The starting design was an antibody Fv modelled against a tail protein from a viral metagenome, possibly a single domain of it. Each outcome and contact here reflects a computed structure, not a laboratory measurement.

Target: MVKSVERRYGWETTSFRNKEGVLHNTRGPAIKTDYGGGQWDRTWYASGLRHRAGGPAEENSDGRQWWYTHGKLHRTDGPAVTFPEGNAVGHQFWIDGVPYTKEAFDLQAALMNLQIA

Starting design: VH: DVQLQESGPSLVKPSQTLSLTCSVTGDYIGSKPWSWIRKFPGNRLEYMGYVLSKRNKHYNPSLKSRISITRDTSKNQYYLDLNSVTTEDTATYYCANFNLEYWGQGTLVTVSA VL: DIVLTQSPATLSVTPGNSVSLSCRASQSVGSYLHWYQQKSHESPRLLIKYASTLESGIPSRFSGSGSGTDFTLSINSVETEDFGMYFCQQDETPPFTFGGGTKLEIK

The two are predicted to dock like this:
């Protein structure tokens, strides 16, 4: 795994790549940028695809989060696209890259989560 | 695949504000900087600026206080406003990602009385 | 502002021959120099990034070299689809700037 640090425009970007040259990091975000002034983003990748088990695969300093599994928006225990506390209007529910209404999601997610038990 | 599409008026009168929208599909705009570029008659390209957030943006000094680049992450769109236009602002306007890898098709804006 | 000067302004070539296009910067841009092709009525297309890295999907007959202030785009065995405008662009120091372009045309 190869770490790179680039500093340009007052920004600092750190990236991690596997030997195939694609973004990859099993220990944390595969790419992160500090824009200064408290602004930042972080994205998790596994073998070039946005992916993180047990947490959002993309997050930023404005409090938005995106959950991805193998490059697709996906979350079965809540919305895959979330906004800061107190702003539920923009939340989106996605399973395996397919968008759902909250009602359809609750049914589908309950069925999938019961199959794990 | 990232796709960008410019939209807005093709004709603007001098002294008015030129306002354009860039609609982005295939990527989320809120975590990355996004650019506006224009091409004048005679094939001269000018980088106009980028926006990342309200407090993290850059404008070409040649445009000074006339330019504003803003965004609406809920629509996945970002915008160009160019105030007090003259005929010298006649150009094809492009939106593009920060690294200028993906470009919109371009939109010709003519400034004419 | 960093001025990028491209030469020649126009280059006439018979398909099958090779050409080189020059871009010179008014101060060092390191390797933060990129090359674009623009055909009539199309958007610019990235060919070479960081002076010498070929963009994915671009034919291997294109190559770039140079660092600092002097840069070259080379096209081995020019094809009819290669005719059009070529621009260099720097993103080392804001404001980012483009060269004035080289027109590649059929001889």

Numbering runs sequentially along each chain; H: and L: mark the antibody's heavy and light chains, and unprefixed residues belong to the target. The heavy-chain loops lay against Tyr9, Trp11, Tyr35 and Gln39, with H:Tyr28 reaching Arg64 and Trp66. The light chain met Arg8 and Tyr9.

The first mutant was H:R55K/L:F96M. H:Arg55, in CDR-H2, had no stable target contact, while L:Phe96, in CDR-L3, rested against Tyr9. Its predicted binding was weaker than that of the starting design. No reliable pose emerged. Methionine may have been a poor substitute for a ring beside Tyr9, although neither swap was tested alone.

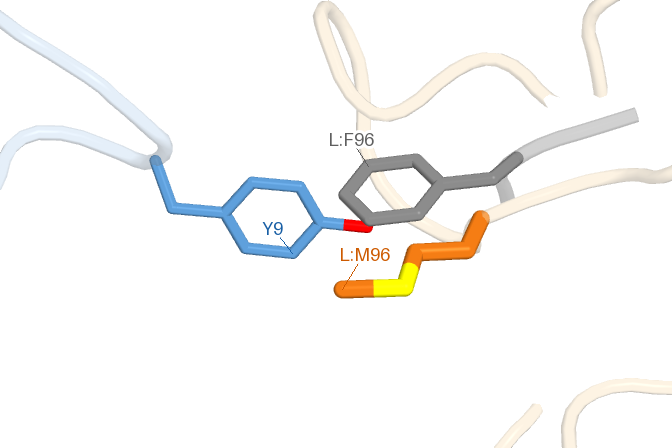
L:F96M beside Tyr9, with the old side chain gray, the new one orange and target residues blue. Each close-up shows one of several predicted models, with close polar atoms joined by dashes; the text counts only contacts that most of the models share.

In L:Y32Q/L:D91A, the swaps replaced a CDR-L1 tyrosine lying against Arg8 and a CDR-L3 aspartate with backbone hydrogen bonds to Arg8 and Tyr9. Bearing them, the binder was predicted to bind less strongly. Its placement was uncertain; removing both a ring and a negative charge near Arg8 plausibly left that arginine poorly accommodated.

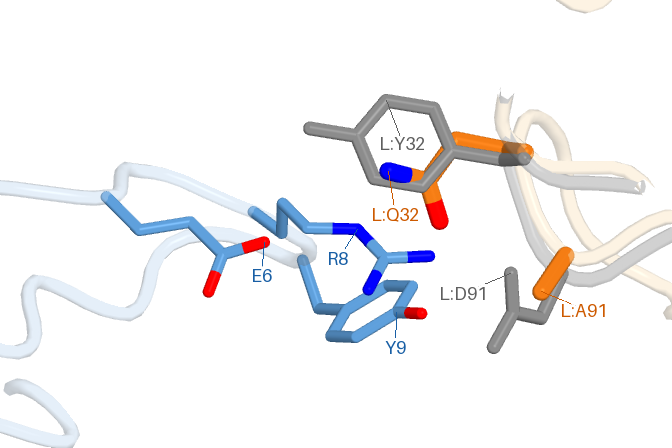
L:Y32Q/L:D91A laid onto the earlier pose, with Glu6, Arg8 and Tyr9.

H:R55H/L:Y32T changed the non-contacting H:Arg55 and, again, the tyrosine against Arg8. The predicted change in binding was a decrease. The complex was not confidently modelled. Threonine was perhaps too short to cover the arginine as a ring could.

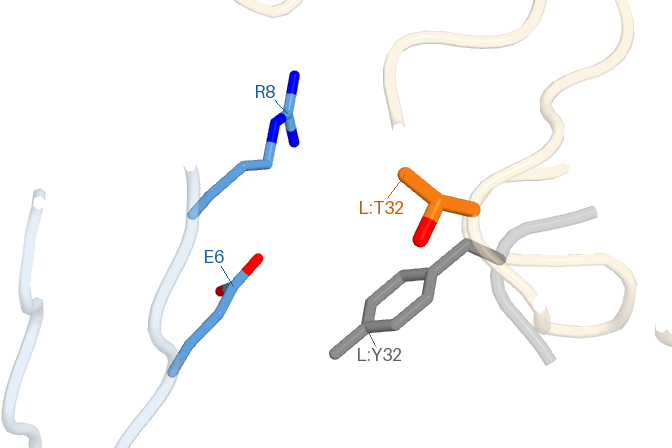
L:Y32T with Glu6 and Arg8.

H:L52Y/H:F98R altered a CDR-H2 leucine touching Tyr35 and a CDR-H3 phenylalanine touching Tyr9 and Trp11. Interaction with the target was predicted to be disfavoured. No dependable arrangement was found. Burying a charge among aromatic rings, or crowding Tyr35, could have been responsible.

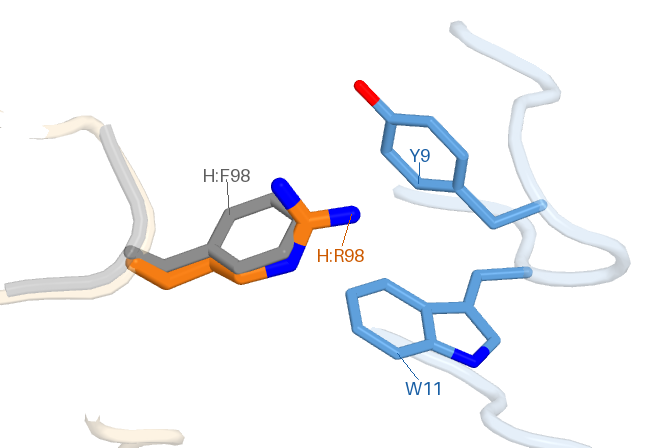
H:F98R laid onto the earlier pose, with Tyr9 and Trp11.

H:S53V/L:Y32K replaced a CDR-H2 serine hydrogen-bonded to Gln39, together with the tyrosine against Arg8. This mutant showed poorer predicted binding and no settled pose. Valine lacks the serine hydroxyl, and lysine might repel Arg8. All the L:Tyr32 replacements had removed the ring, but each came with another swap, so its importance remained an inference.

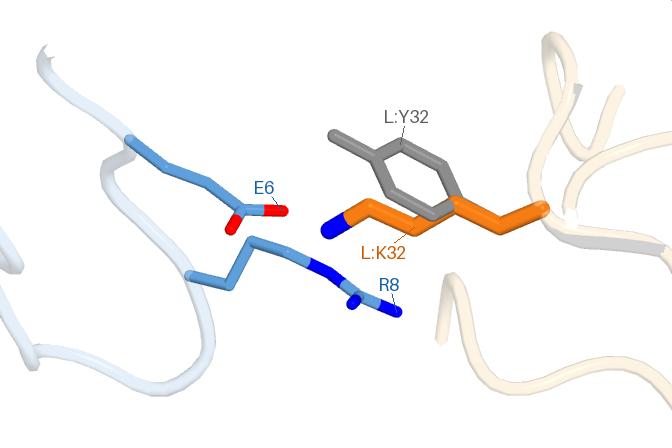
L:Y32K laid onto the earlier pose, with Glu6 and Arg8.

L:P95N changed a CDR-L3 proline that made no lasting contact with the target. Its predicted binding was stronger than that of the starting design, and it became the current lead. The asparagine made no steady contact either, so contacts did not explain the gain. A more flexible backbone may have helped the flanking L:Pro94 and L:Phe96 settle against Tyr9.

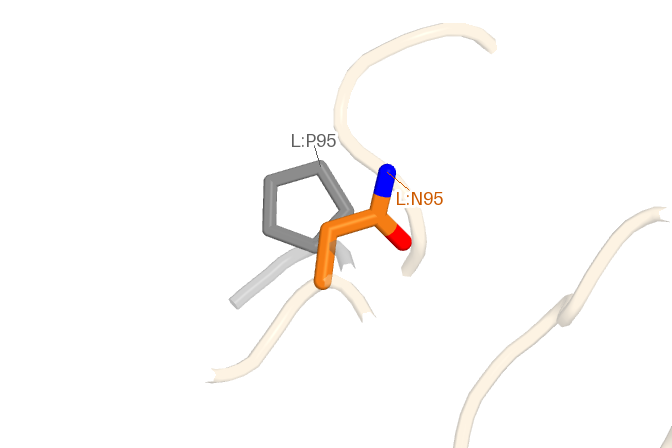
L:P95N, with no target residue close enough to be drawn.

H:P33W replaced a CDR-H1 proline nestled against Trp11 and Tyr35. With this swap, the binder was predicted to bind far less strongly than the current lead. It could not be placed with confidence. A compact proline probably fitted where a bulky indole could not, and may also have held the loop in shape.

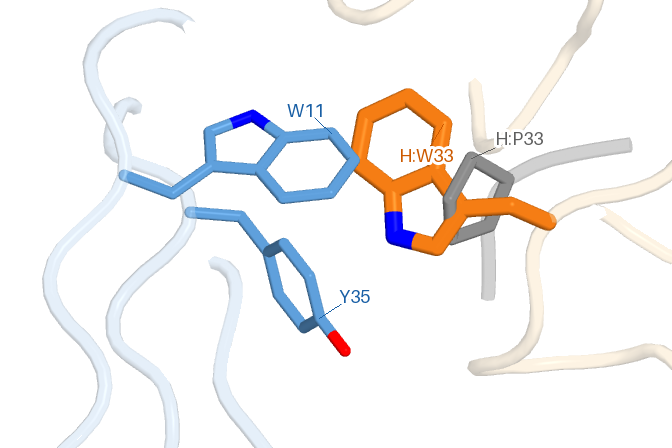
H:P33W with Trp11 and Tyr35.

In H:G30S/H:L52P, the CDR-H1 glycine had grazed Asn60 and Asp62, and the leucine had lain against Tyr35 and Gln39. The computed change in binding was a decrease, and the pose was unresolved. Losing glycine's freedom or imposing proline's rigidity could each have distorted a contacting loop.

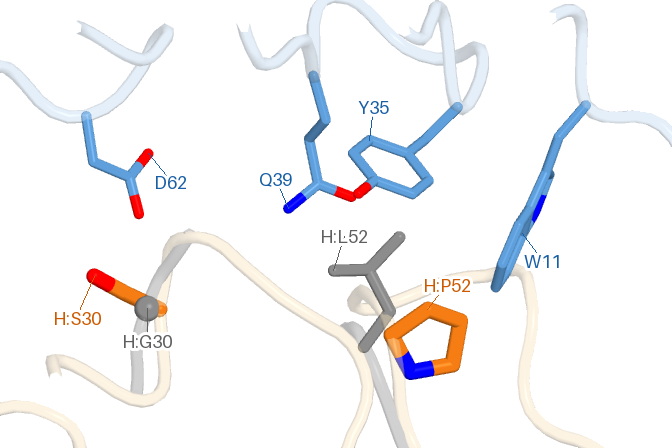
H:G30S/H:L52P laid onto the earlier pose, with Trp11, Tyr35, Gln39 and Asp62.

H:G26F/H:F98I changed a CDR-H1 glycine without steady contacts and the phenylalanine against Tyr9 and Trp11. Interaction was predicted to be favoured, and both swaps joined the current lead. H:Phe26 only brushed Trp66, while H:Ile98 retained Trp11 but not Tyr9. H:Tyr28 gained a hydrogen bond to Asp62, and H:Ser31 exchanged one with Asn60 for one with Ser61. The benefit may have come from a reseated CDR-H1, though it could not be assigned to either swap.

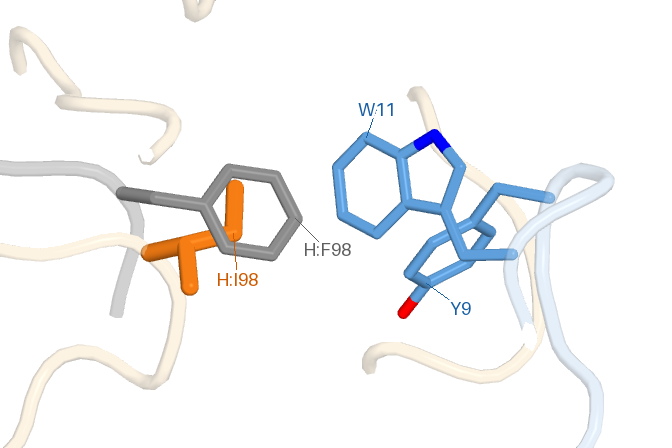
H:F98I with Tyr9 and Trp11.

L:D91N replaced the aspartate that, in the current lead, formed a salt bridge with Arg8 and backbone hydrogen bonds with Arg8 and Tyr9. The mutant showed poorer predicted binding. Asparagine kept only the Tyr9 bond. Farther away, the H:Asp27 salt bridge to Arg64 and the H:Tyr28 hydrogen bond to Asp62 also disappeared. Because the two side chains are similar in size, the negative charge was probably what mattered.

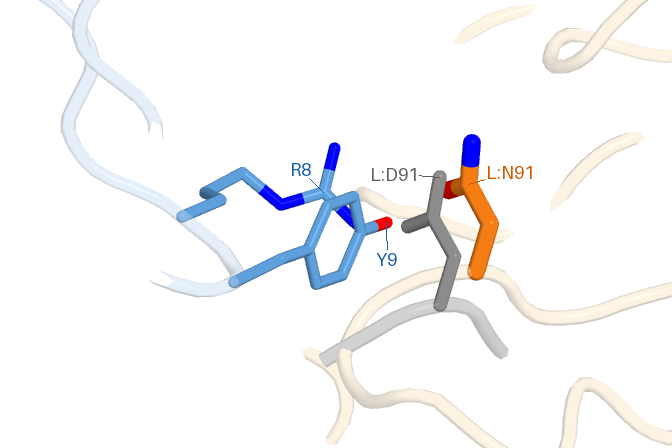
L:D91N with Arg8 and Tyr9.

L:Y50W/L:D91W changed a CDR-L2 tyrosine lightly touching Glu6 and Arg8, along with the same salt-bridging aspartate. Its predicted binding was far weaker than that of the current lead. No credible pose remained. The charge opposite Arg8 was again missing, and two large indoles may also have crowded this polar patch.

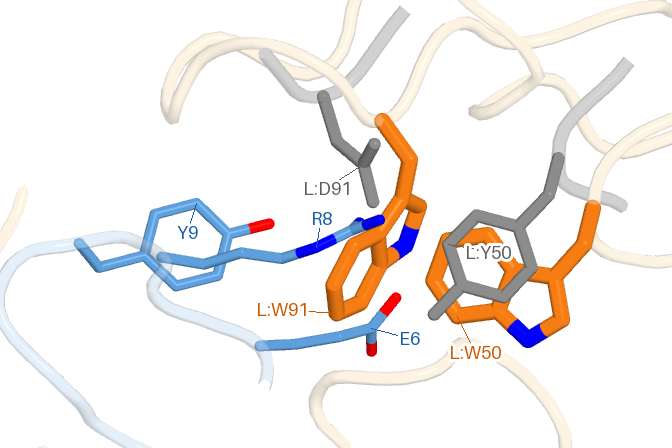
L:Y50W/L:D91W with Glu6, Arg8 and Tyr9.

In H:G30L/H:S31V, the glycine had made a backbone hydrogen bond to Asn60, while the serine had leaned on Asn60 and hydrogen-bonded to Ser61. Bearing these swaps, the binder was expected to bind less strongly. The pose shifted, leaving H:Leu30 skimming Glu58 and H:Val31 against Asn60 and Trp66. H:Arg71 gained a salt bridge to Asp62, but H:Tyr28 lost its hold on that residue and H:Asp27 lost its bridge to Arg64. Larger, nonpolar side chains apparently suited this polar target loop poorly.

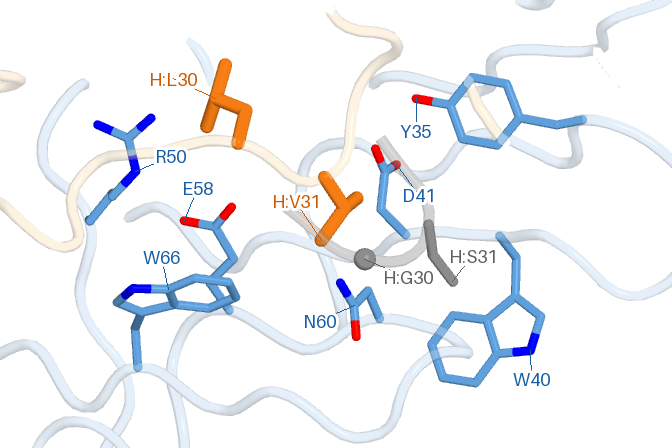
H:G30L/H:S31V, with the old binder laid onto the new pose, near Tyr35, Glu58, Asn60 and Trp66.

H:N56E/L:Y50R replaced a CDR-H2 asparagine in glancing contact with Trp11, Tyr35 and Gln39, and the tyrosine at the edge of Glu6 and Arg8. The predicted change in binding was an increase, and the current lead took on both swaps. H:Glu56 hydrogen-bonded to Gln39 as H:Ser53 let go of it, L:Arg50 formed a salt bridge with Glu6, and H:Lys32 came to rest on Tyr35. Turning marginal contacts into complementary polar pairs probably helped, although the contributions were not separated.

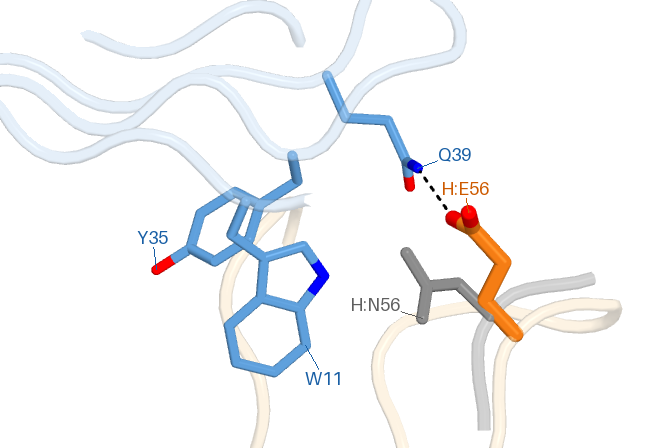
H:N56E with Trp11, Tyr35 and Gln39.

H:Y28R replaced a CDR-H1 tyrosine that lay against Asn60, Asp62, Arg64, Phe83 and Pro84 and hydrogen-bonded to Asp62. Interaction was predicted to be strongly disfavoured. The mutant had no well-defined placement. Arginine probably could not reproduce the ring's broad packing, and would have brought positive charge close to Arg64.

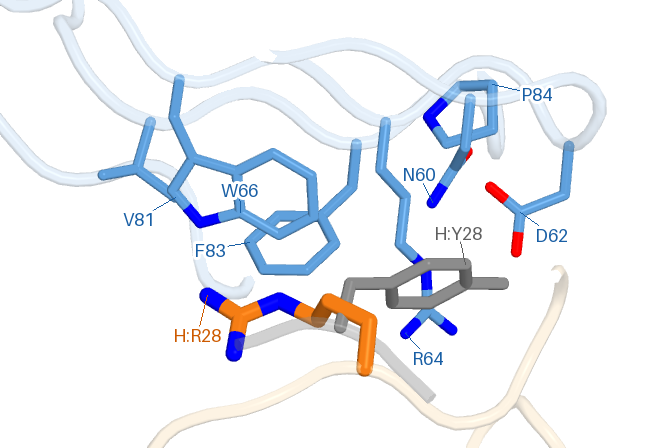
H:Y28R with Asn60, Asp62, Arg64, Trp66, Phe83 and Pro84.

H:L52I/H:I98V changed the leucine against Tyr35 and Gln39 and the isoleucine against Trp11. This mutant showed essentially unchanged predicted binding and was not carried forward. Both positions kept their partners, and H:Ile52 also reached Trp11. Gln39 gained packing from H:Ser53 and hydrogen-bonded to H:Ser31 instead of H:Glu56, while L:Arg50 drew near the like-charged Arg8. These conservative swaps seemed to trade small gains for small losses.

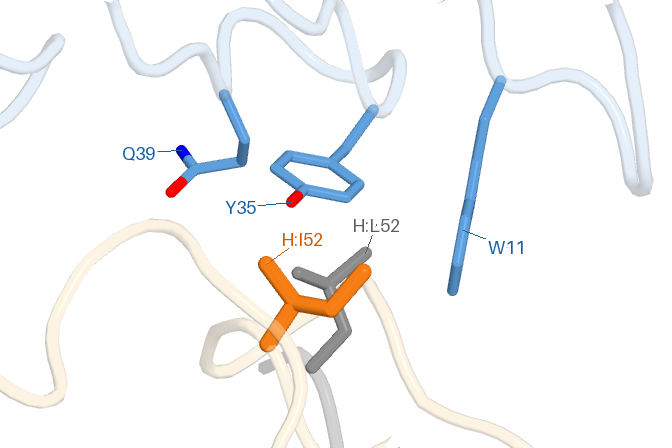
H:L52I with Trp11, Tyr35 and Gln39.

The best design overall carried H:G26F/H:N56E/H:F98I/L:Y50R/L:P95N. It was predicted to bind far better than the starting design, with moderate confidence in the modelled interface.

Final design: VH: DVQLQESGPSLVKPSQTLSLTCSVTFDYIGSKPWSWIRKFPGNRLEYMGYVLSKREKHYNPSLKSRISITRDTSKNQYYLDLNSVTTEDTATYYCANINLEYWGQGTLVTVSA VL: DIVLTQSPATLSVTPGNSVSLSCRASQSVGSYLHWYQQKSHESPRLLIKRASTLESGIPSRFSGSGSGTDFTLSINSVETEDFGMYFCQQDETPNFTFGGGTKLEIK

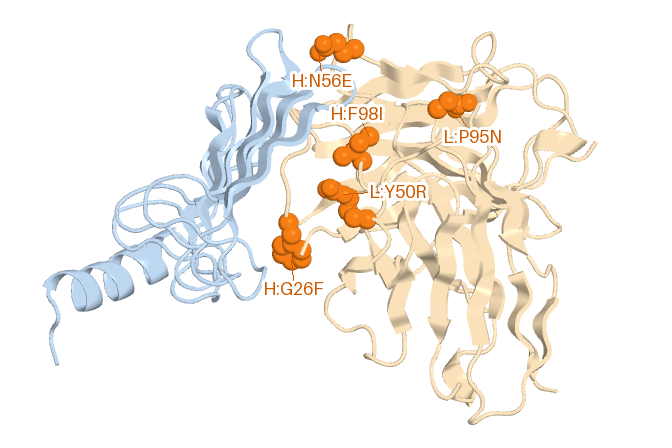
The final complex, with the target pale blue, the binder pale orange and side chains that differ from the start as orange spheres.

The predictions favoured a tyrosine at H:28 spanning the surface from Asn60 to Pro84, a compact proline at H:33 against Trp11 and Tyr35, and an aspartate at L:91 opposite Arg8. Single swaps supported each of these, as well as asparagine over proline at L:95.

Paired swaps gave less certain support for medium-sized aliphatic side chains at H:52 and H:98, glycine and serine at H:30 and H:31, and rings at L:32 and L:96 against Arg8 and Tyr9. At the rim, the preferred design set arginine at L:50 against Glu6 and glutamate at H:56 against Gln39. The changes to avoid, by these predictions, were extra bulk at H:33, nonpolar bulk beside Asn60 and Ser61, loss of the acid facing Arg8, and positive charges in place of the aromatic contacts at H:28, H:98 and L:32.